Minibinder design against an S24 family peptidase

Target, an S24 family peptidase from Gammaproteobacteria: MQPDDNTSNCDGKELFALQVLGDDMEEEFPDKCIIIIQHFDGKVPNSYVFVEVDGEKWFRQYKVEPNGREYLHACNESYPDIELNNVDWKVLGLIHQRNIRRKIKTYTYSNE

Starting binder, 78 residues: GKLELLGYEIMLNVPKNKEAIYVYSGKAYNNKKYSKRKEIKSKKDVEKFIAELRRELGEEAKDQVDAVYDFLIQELSQ

The predicted pose of the binder on its target:
Amino acid sequence: MQPDDNTSNCDGKELFALQVLGDDMEEEFPDKCIIIIQHFDGKVPNSYVFVEVDGEKWFRQYKVEPNGREYLHACNESYPDIELNNVDWKVLGLIHQRNIRRKIKTYTYSNE
Amino acid sequence: GKLELLGYEIMLNVPKNKEAIYVYSGKAYNNKKYSKRKEIKSKKDVEKFIAELRRELGEEAKDQVDAVYDFLIQELSQ
Repeated sequence: MQPDDNTSNCDGKELFALQVLGDDMEEEFPDKCIIIIQHFDGKVPNSYVFVEVDGEKWFRQYKVEPNGREYLHACNESYPDIELNNVDWKVLGLIHQRNIRRKIKTYTYSNE
Repeated sequence: GKLELLGYEIMLNVPKNKEAIYVYSGKAYNNKKYSKRKEIKSKKDVEKFIAELRRELGEEAKDQVDAVYDFLIQELSQ
């Protein structure tokens, strides 16, 4: 029994702000826009994720095909997908919010 | 793309009960270095914290600090 799970629970959201560098997530996330990332270590198909792949950190969209193919997709189609099935990787967070010159867009990932 | 960290991490903790927002600021946030926790319960607290960040981080971090301000104001309104 966990004595502190309903009134003094501090397991809310942990978030941090980073600046996007580069054009690989254009047009949805333009170069130099600010993203707010919510700490998260699960997998949500089609989510925008902050991830670690072989020790390097990336910002991409997480994709899963019906055949089980897992990959990271850049919004800018001129960048290649990053295949995940045979590499060491993990999700570090989900994009919660984008801020472009004080205009906010909030992302939600409910419904499964 | 690789994300850029502006030499500072601005960490936010929004507890489930929403009594307050806790923010951390400093040159590097980790368990061994520097961590100052600020309690945010009102717009006045946001203004004070953000003014402090602007002084410490300067114009180079303006966009990041503005985004944190916008986020905090939105969270307080919920």

The site on the target is made mostly of strands, with a few loop residues at its margins. In the starting design, the binder's first two strands pair backbone to backbone with the target at K13, L15 and Q19. The binder's second helix lies across target L15, I34 and I36 and reaches a polar patch formed by Q97, N99 and R102.

All structures here are models, and each gain, loss or tie in binding is a computed verdict, not a measurement. Each candidate carries one mutation in the binder, made on the running best and compared with it.

1. Q to N at position 74, in the second helix, leaves predicted affinity about the same. Q74 hydrogen-bonds to target Q97, whereas the shorter N74 loses that bond and rests against target I104. Either the bond is worth little or the new contact makes up for it. The starting design remains the running best.

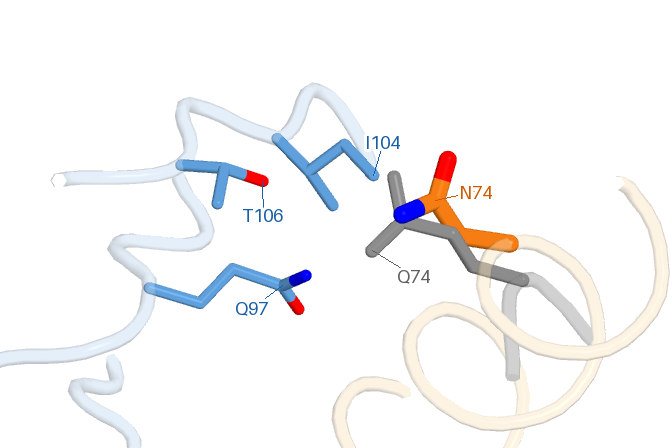
Q to N at binder position 74 near target Q97, I104 and T106, with the old side chain in gray, the new one in orange and target residues in blue. Here and below, any dashes link polar atoms that lie close in one sampled model; the text follows the consensus of the predictions, so the two can differ.

2. With D to Y at position 70, also in the second helix, predicted affinity decreases sharply. D70 hydrogen-bonds to target N99, forms a salt bridge with R102 and sits against R102 and I104. The tyrosine variant cannot be placed reliably on the target, so its contacts are unknown. Trading a small, charged group for a bulky, neutral ring plausibly disrupts this polar network. D70 stays.

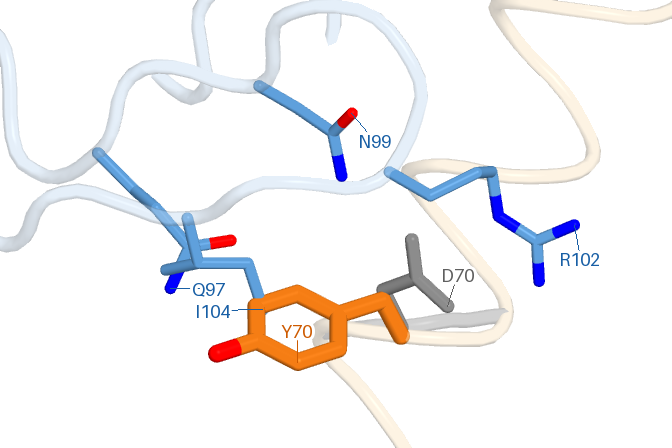
D to Y at position 70, overlaid on the earlier design's pose, with target Q97, N99, R102 and I104.

3. A to Y at position 67 comes out far behind in the prediction. A67 lies one helical turn from D70, with its methyl group against target I34 and N99. The variant has no dependable modelled pose. The likely reason is that the helix runs too close to the target here to admit a ring, and alanine is retained.

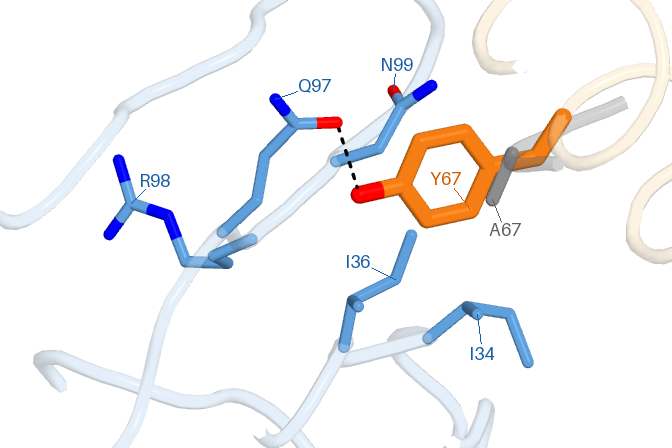
A to Y at position 67, with target I34, I36, Q97, R98 and N99.

4. For V to Y at position 14, in the second strand, predicted affinity is lower. Both residues make a backbone hydrogen bond with target K13. The tyrosine adds side-chain contact with target K13 and L15, while binder F71 loses touch with target H96. The ring may disturb the neighboring helix's fit by more than its own contacts repay. V14 is kept.

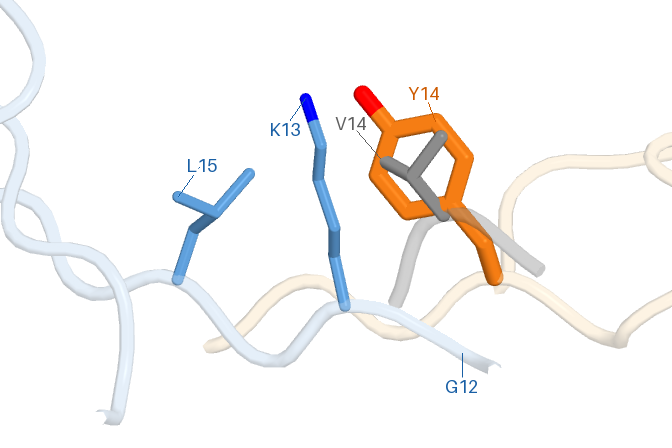
V to Y at position 14, with target G12, K13 and L15.

5. D to E at position 70 is far inferior by the score. Glutamate keeps the negative charge, yet the model finds no trustworthy pose to replace the one in which D70 engages target N99, R102 and I104. Together with the tyrosine result, this suggests that charge alone is not enough and that aspartate's short reach matters. The mutation is dropped.

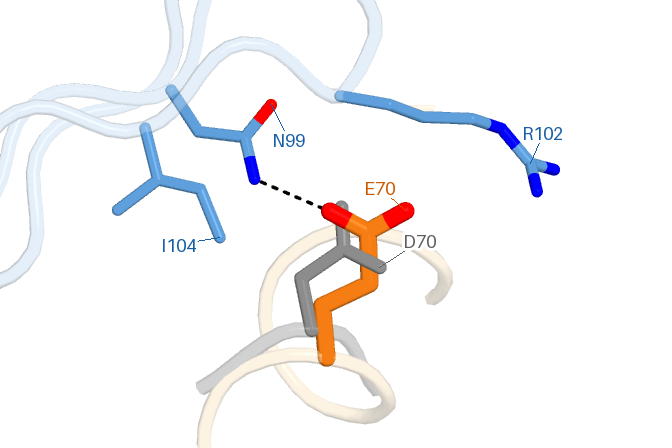
D to E at position 70, with target N99, R102 and I104.

6. Predicted affinity decreases with Q to E at position 64, in the second helix. The amide of Q64 hydrogen-bonds to the backbone of target A17, while E64 loses that bond and lies against target I34. A carboxylate cannot donate a hydrogen bond, and its charge is probably costly beside a nonpolar side chain. The running best is unchanged.

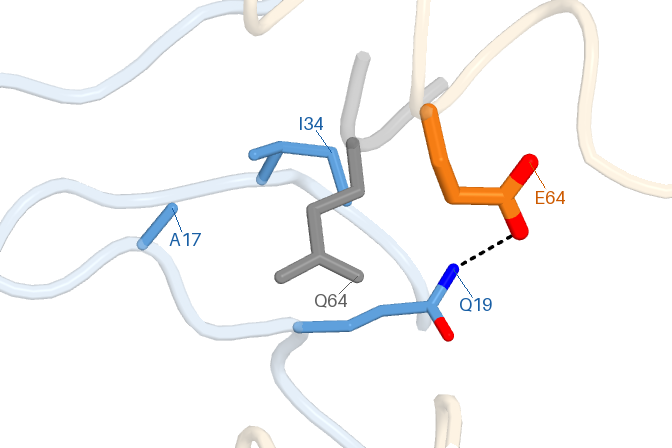
Q to E at position 64, with target A17, Q19 and I34.

7. Q to F at position 64 increases predicted affinity. Phenylalanine also gives up the bond to target A17, but its ring covers target A17, L18 and I34. Elsewhere, binder D63 loses contact with target I34, and binder F71 with target H96. Since both replacements forfeit the hydrogen bond, the difference seems to be that this patch suits a hydrophobic group better than a charged one. This candidate becomes the running best.

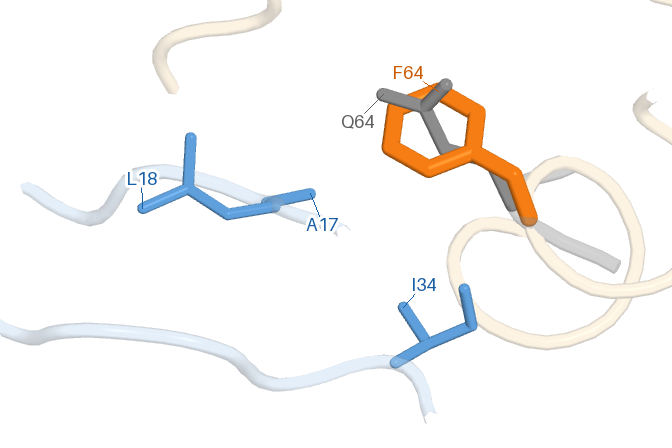
Q to F at position 64, with target A17, L18 and I34.

8. N to Q at position 13, in the second strand, comes out ahead in the prediction. N13 only grazes target N9 and K13, and Q13 is just as lightly in touch with target K13 and E14. These contacts do not explain the gain, though glutamine generally suits strands better than asparagine does. Q13 is carried forward alongside F64.

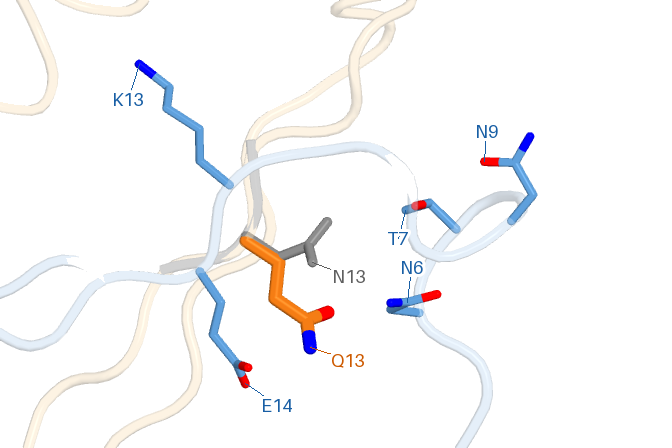
N to Q at position 13, with target N6, T7, N9, K13 and E14.

9. With F to L at position 71, in the second helix, predicted affinity is higher. Leucine contacts target L15 and I36, as phenylalanine does, but the surroundings adjust. Binder Q13 now lies against target E14 and hydrogen-bonds to it, and binder E75 reaches target L15. Three interactions disappear: binder L12 packing on target L15, binder F64 packing on target L18, and the salt bridge from binder D66 to target R102. The smaller side chain may let the helix and strand settle better, although no single contact accounts for the result. L71 joins the running best.

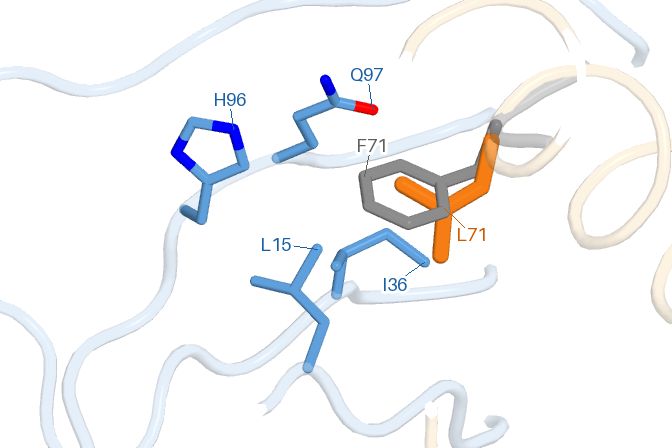
F to L at position 71, with target L15, I36, H96 and Q97.

10. L to M at position 12, in the second strand, is inferior by the score. The backbone hydrogen bond with target L15 persists, and the only recorded change is a lost hydrogen bond between binder Q78 and target K13. Branched leucine may support the strand better than flexible methionine, but the contacts offer little evidence. L12 remains.

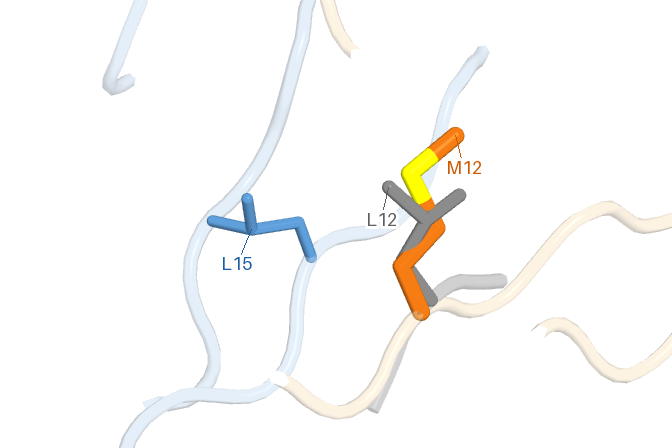
L to M at position 12, with target L15.

11. L to M at position 3, in the first strand, comes out level in the prediction. L3 nestles among target L18, V20, I35, F50 and F59, of which methionine keeps only V20 and F59. Meanwhile, binder K2 gains a salt bridge with target E56 and a contact with W58, and binder L5 meets target L18. These additions may offset the looser fit in the hydrophobic pocket. The running best keeps leucine.

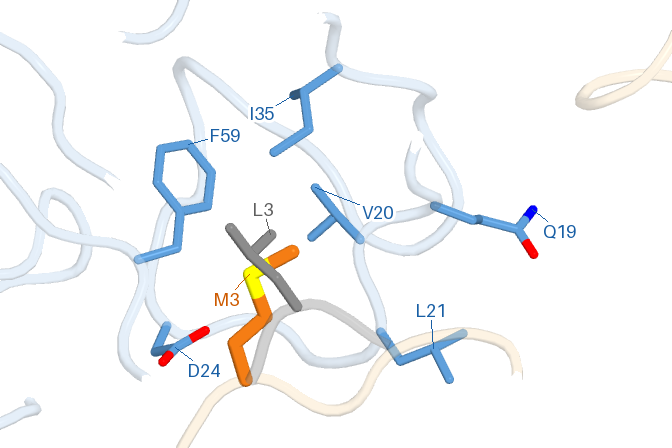
L to M at position 3, with the old binder overlaid on the new pose, near target Q19, V20, L21, D24, I35 and F59.

12. Predicted affinity barely moves with L to Q at position 5, in the loop after the first strand. L5 rests on target Q19, whereas Q5 merely brushes target L21. Binder L6 takes over the contact with Q19, and binder K2 forms a salt bridge with target E56. The loop appears able to rearrange around a polar residue. The mutation is not adopted.

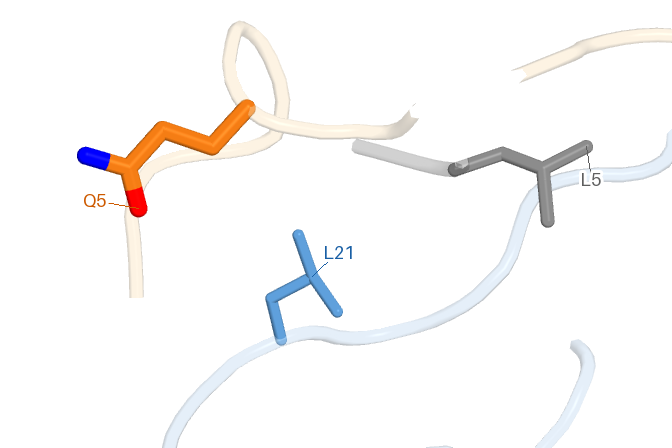
L to Q at position 5, with the old binder overlaid on the new pose, near target L21.

13. For I to S at position 21, in the third strand, predicted affinity is much lower. Neither residue has a lasting contact with the target, yet the pose shifts. Binder K2, L3 and L5 gain contacts with target W58, L21 and F50, respectively, while hydrogen bonds from binder K16 to target D11 and from binder Q78 to target K13 are lost. Isoleucine probably supports the binder's own fold in a way that small, polar serine cannot. I21 is retained.

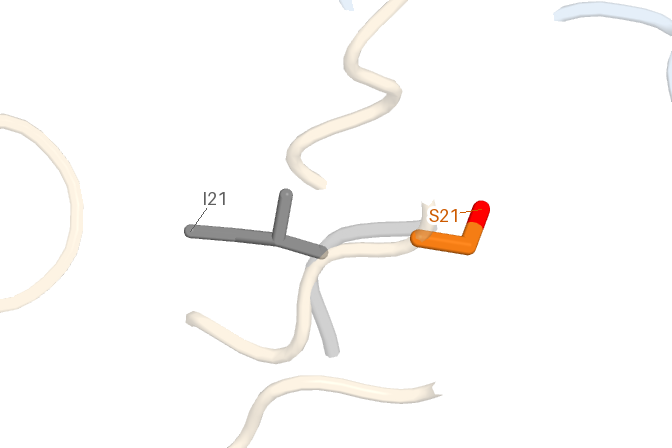
I to S at position 21, with no target residue close enough to be drawn.

14. K to G at position 16, in the loop after the second strand, is roughly even by the score. K16 lies against target D11 and makes a backbone hydrogen bond to it, while glycine only skims target D11 and G12. The pose moves, and binder Q78 loses its bond to target K13. These peripheral contacts seem to contribute little. The running best stands.

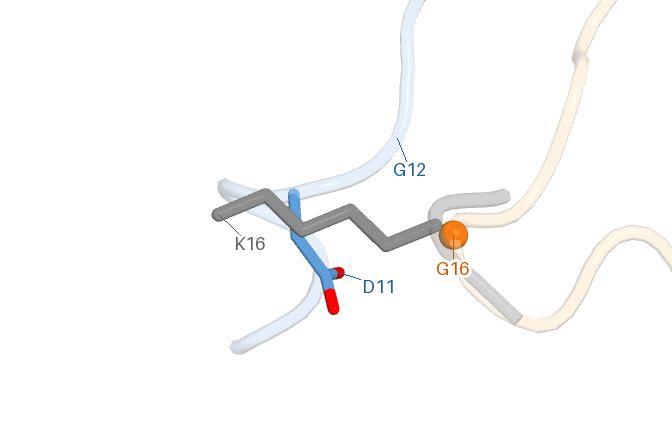
K to G at position 16, with target D11 and G12.

15. E to Y at position 4, in the first strand, leaves predicted affinity essentially unchanged. Both residues pair with the backbone of target Q19 and lean on target L21. Binder K33 picks up a contact with target D5, and the bond from binder Q78 to target K13 is lost. The position probably works mainly through its backbone, which would explain why such different side chains are tolerated. E4 stays.

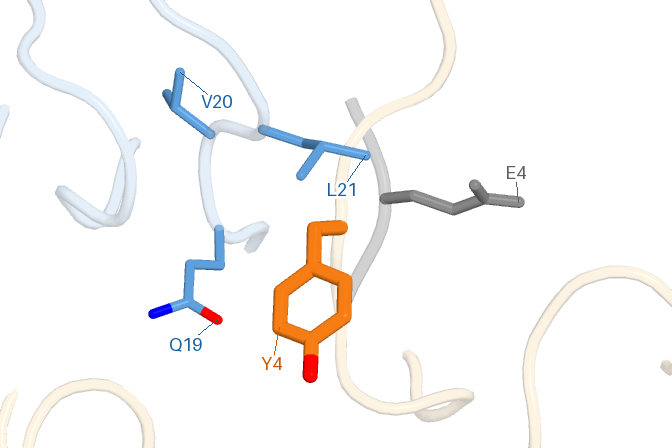
E to Y at position 4, with target Q19, V20 and L21.

16. K to R at position 2, in the first strand, ties in the prediction. Each residue forms a backbone hydrogen bond with target L21. The mutation preserves the positive charge and adds no contact, which fits the neutral result. K2 is kept.

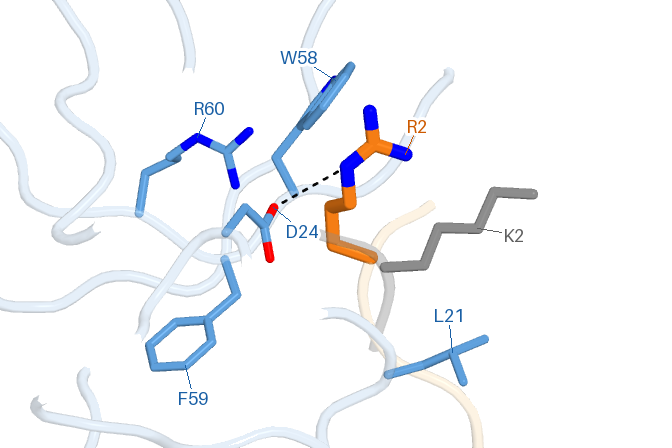
K to R at position 2, with target L21, D24, W58, F59 and R60.

The overall best is candidate 9, which combines Q to F at position 64, N to Q at position 13 and F to L at position 71. Its predicted affinity is much higher than that of the starting design, and its interface is modelled with confidence.

Final binder: GKLELLGYEIMLQVPKNKEAIYVYSGKAYNNKKYSKRKEIKSKKDVEKFIAELRRELGEEAKDFVDAVYDLLIQELSQ

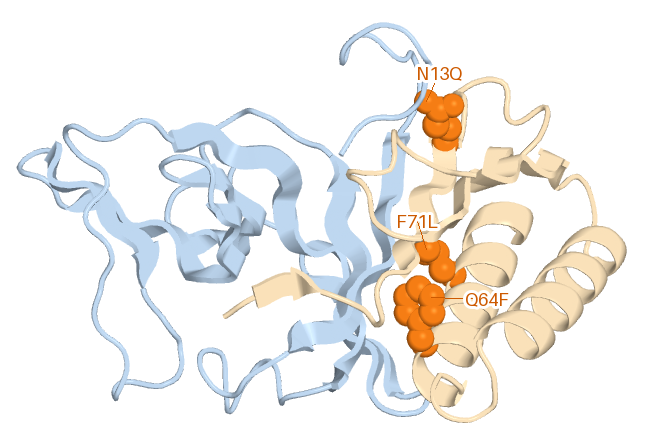
The whole final complex, with the target in pale blue, the binder in pale orange and the side chains that differ from the start as orange spheres.

The predictions favor a binder that pairs with the target's strand backbone and lays a closely fitting helix alongside. Binder positions 2, 4, 10, 12 and 14 supply the pairing, with target L21, Q19, A17, L15 and K13, respectively. Along these strands, the preferred side chains are leucine over methionine at 12, glutamine over asparagine at 13 and valine over tyrosine at 14. Position 3 places a hydrophobic side chain against target V20 and F59, with leucine and methionine scoring alike.

On the helix, the predictions favor phenylalanine at 64 against target A17 and I34, small alanine at 67, and leucine at 71 against target L15 and I36. They strongly favor aspartate at 70, facing target N99 and R102. Binder positions 2, 4, 5, 16 and 74 each tolerate the one mutation tried there. The changes to avoid are a negative charge at 64, a bulky ring at 14 or 67, a longer side chain at 70, and a small, polar replacement for I21, which matters in the prediction despite having no steady contact with the target.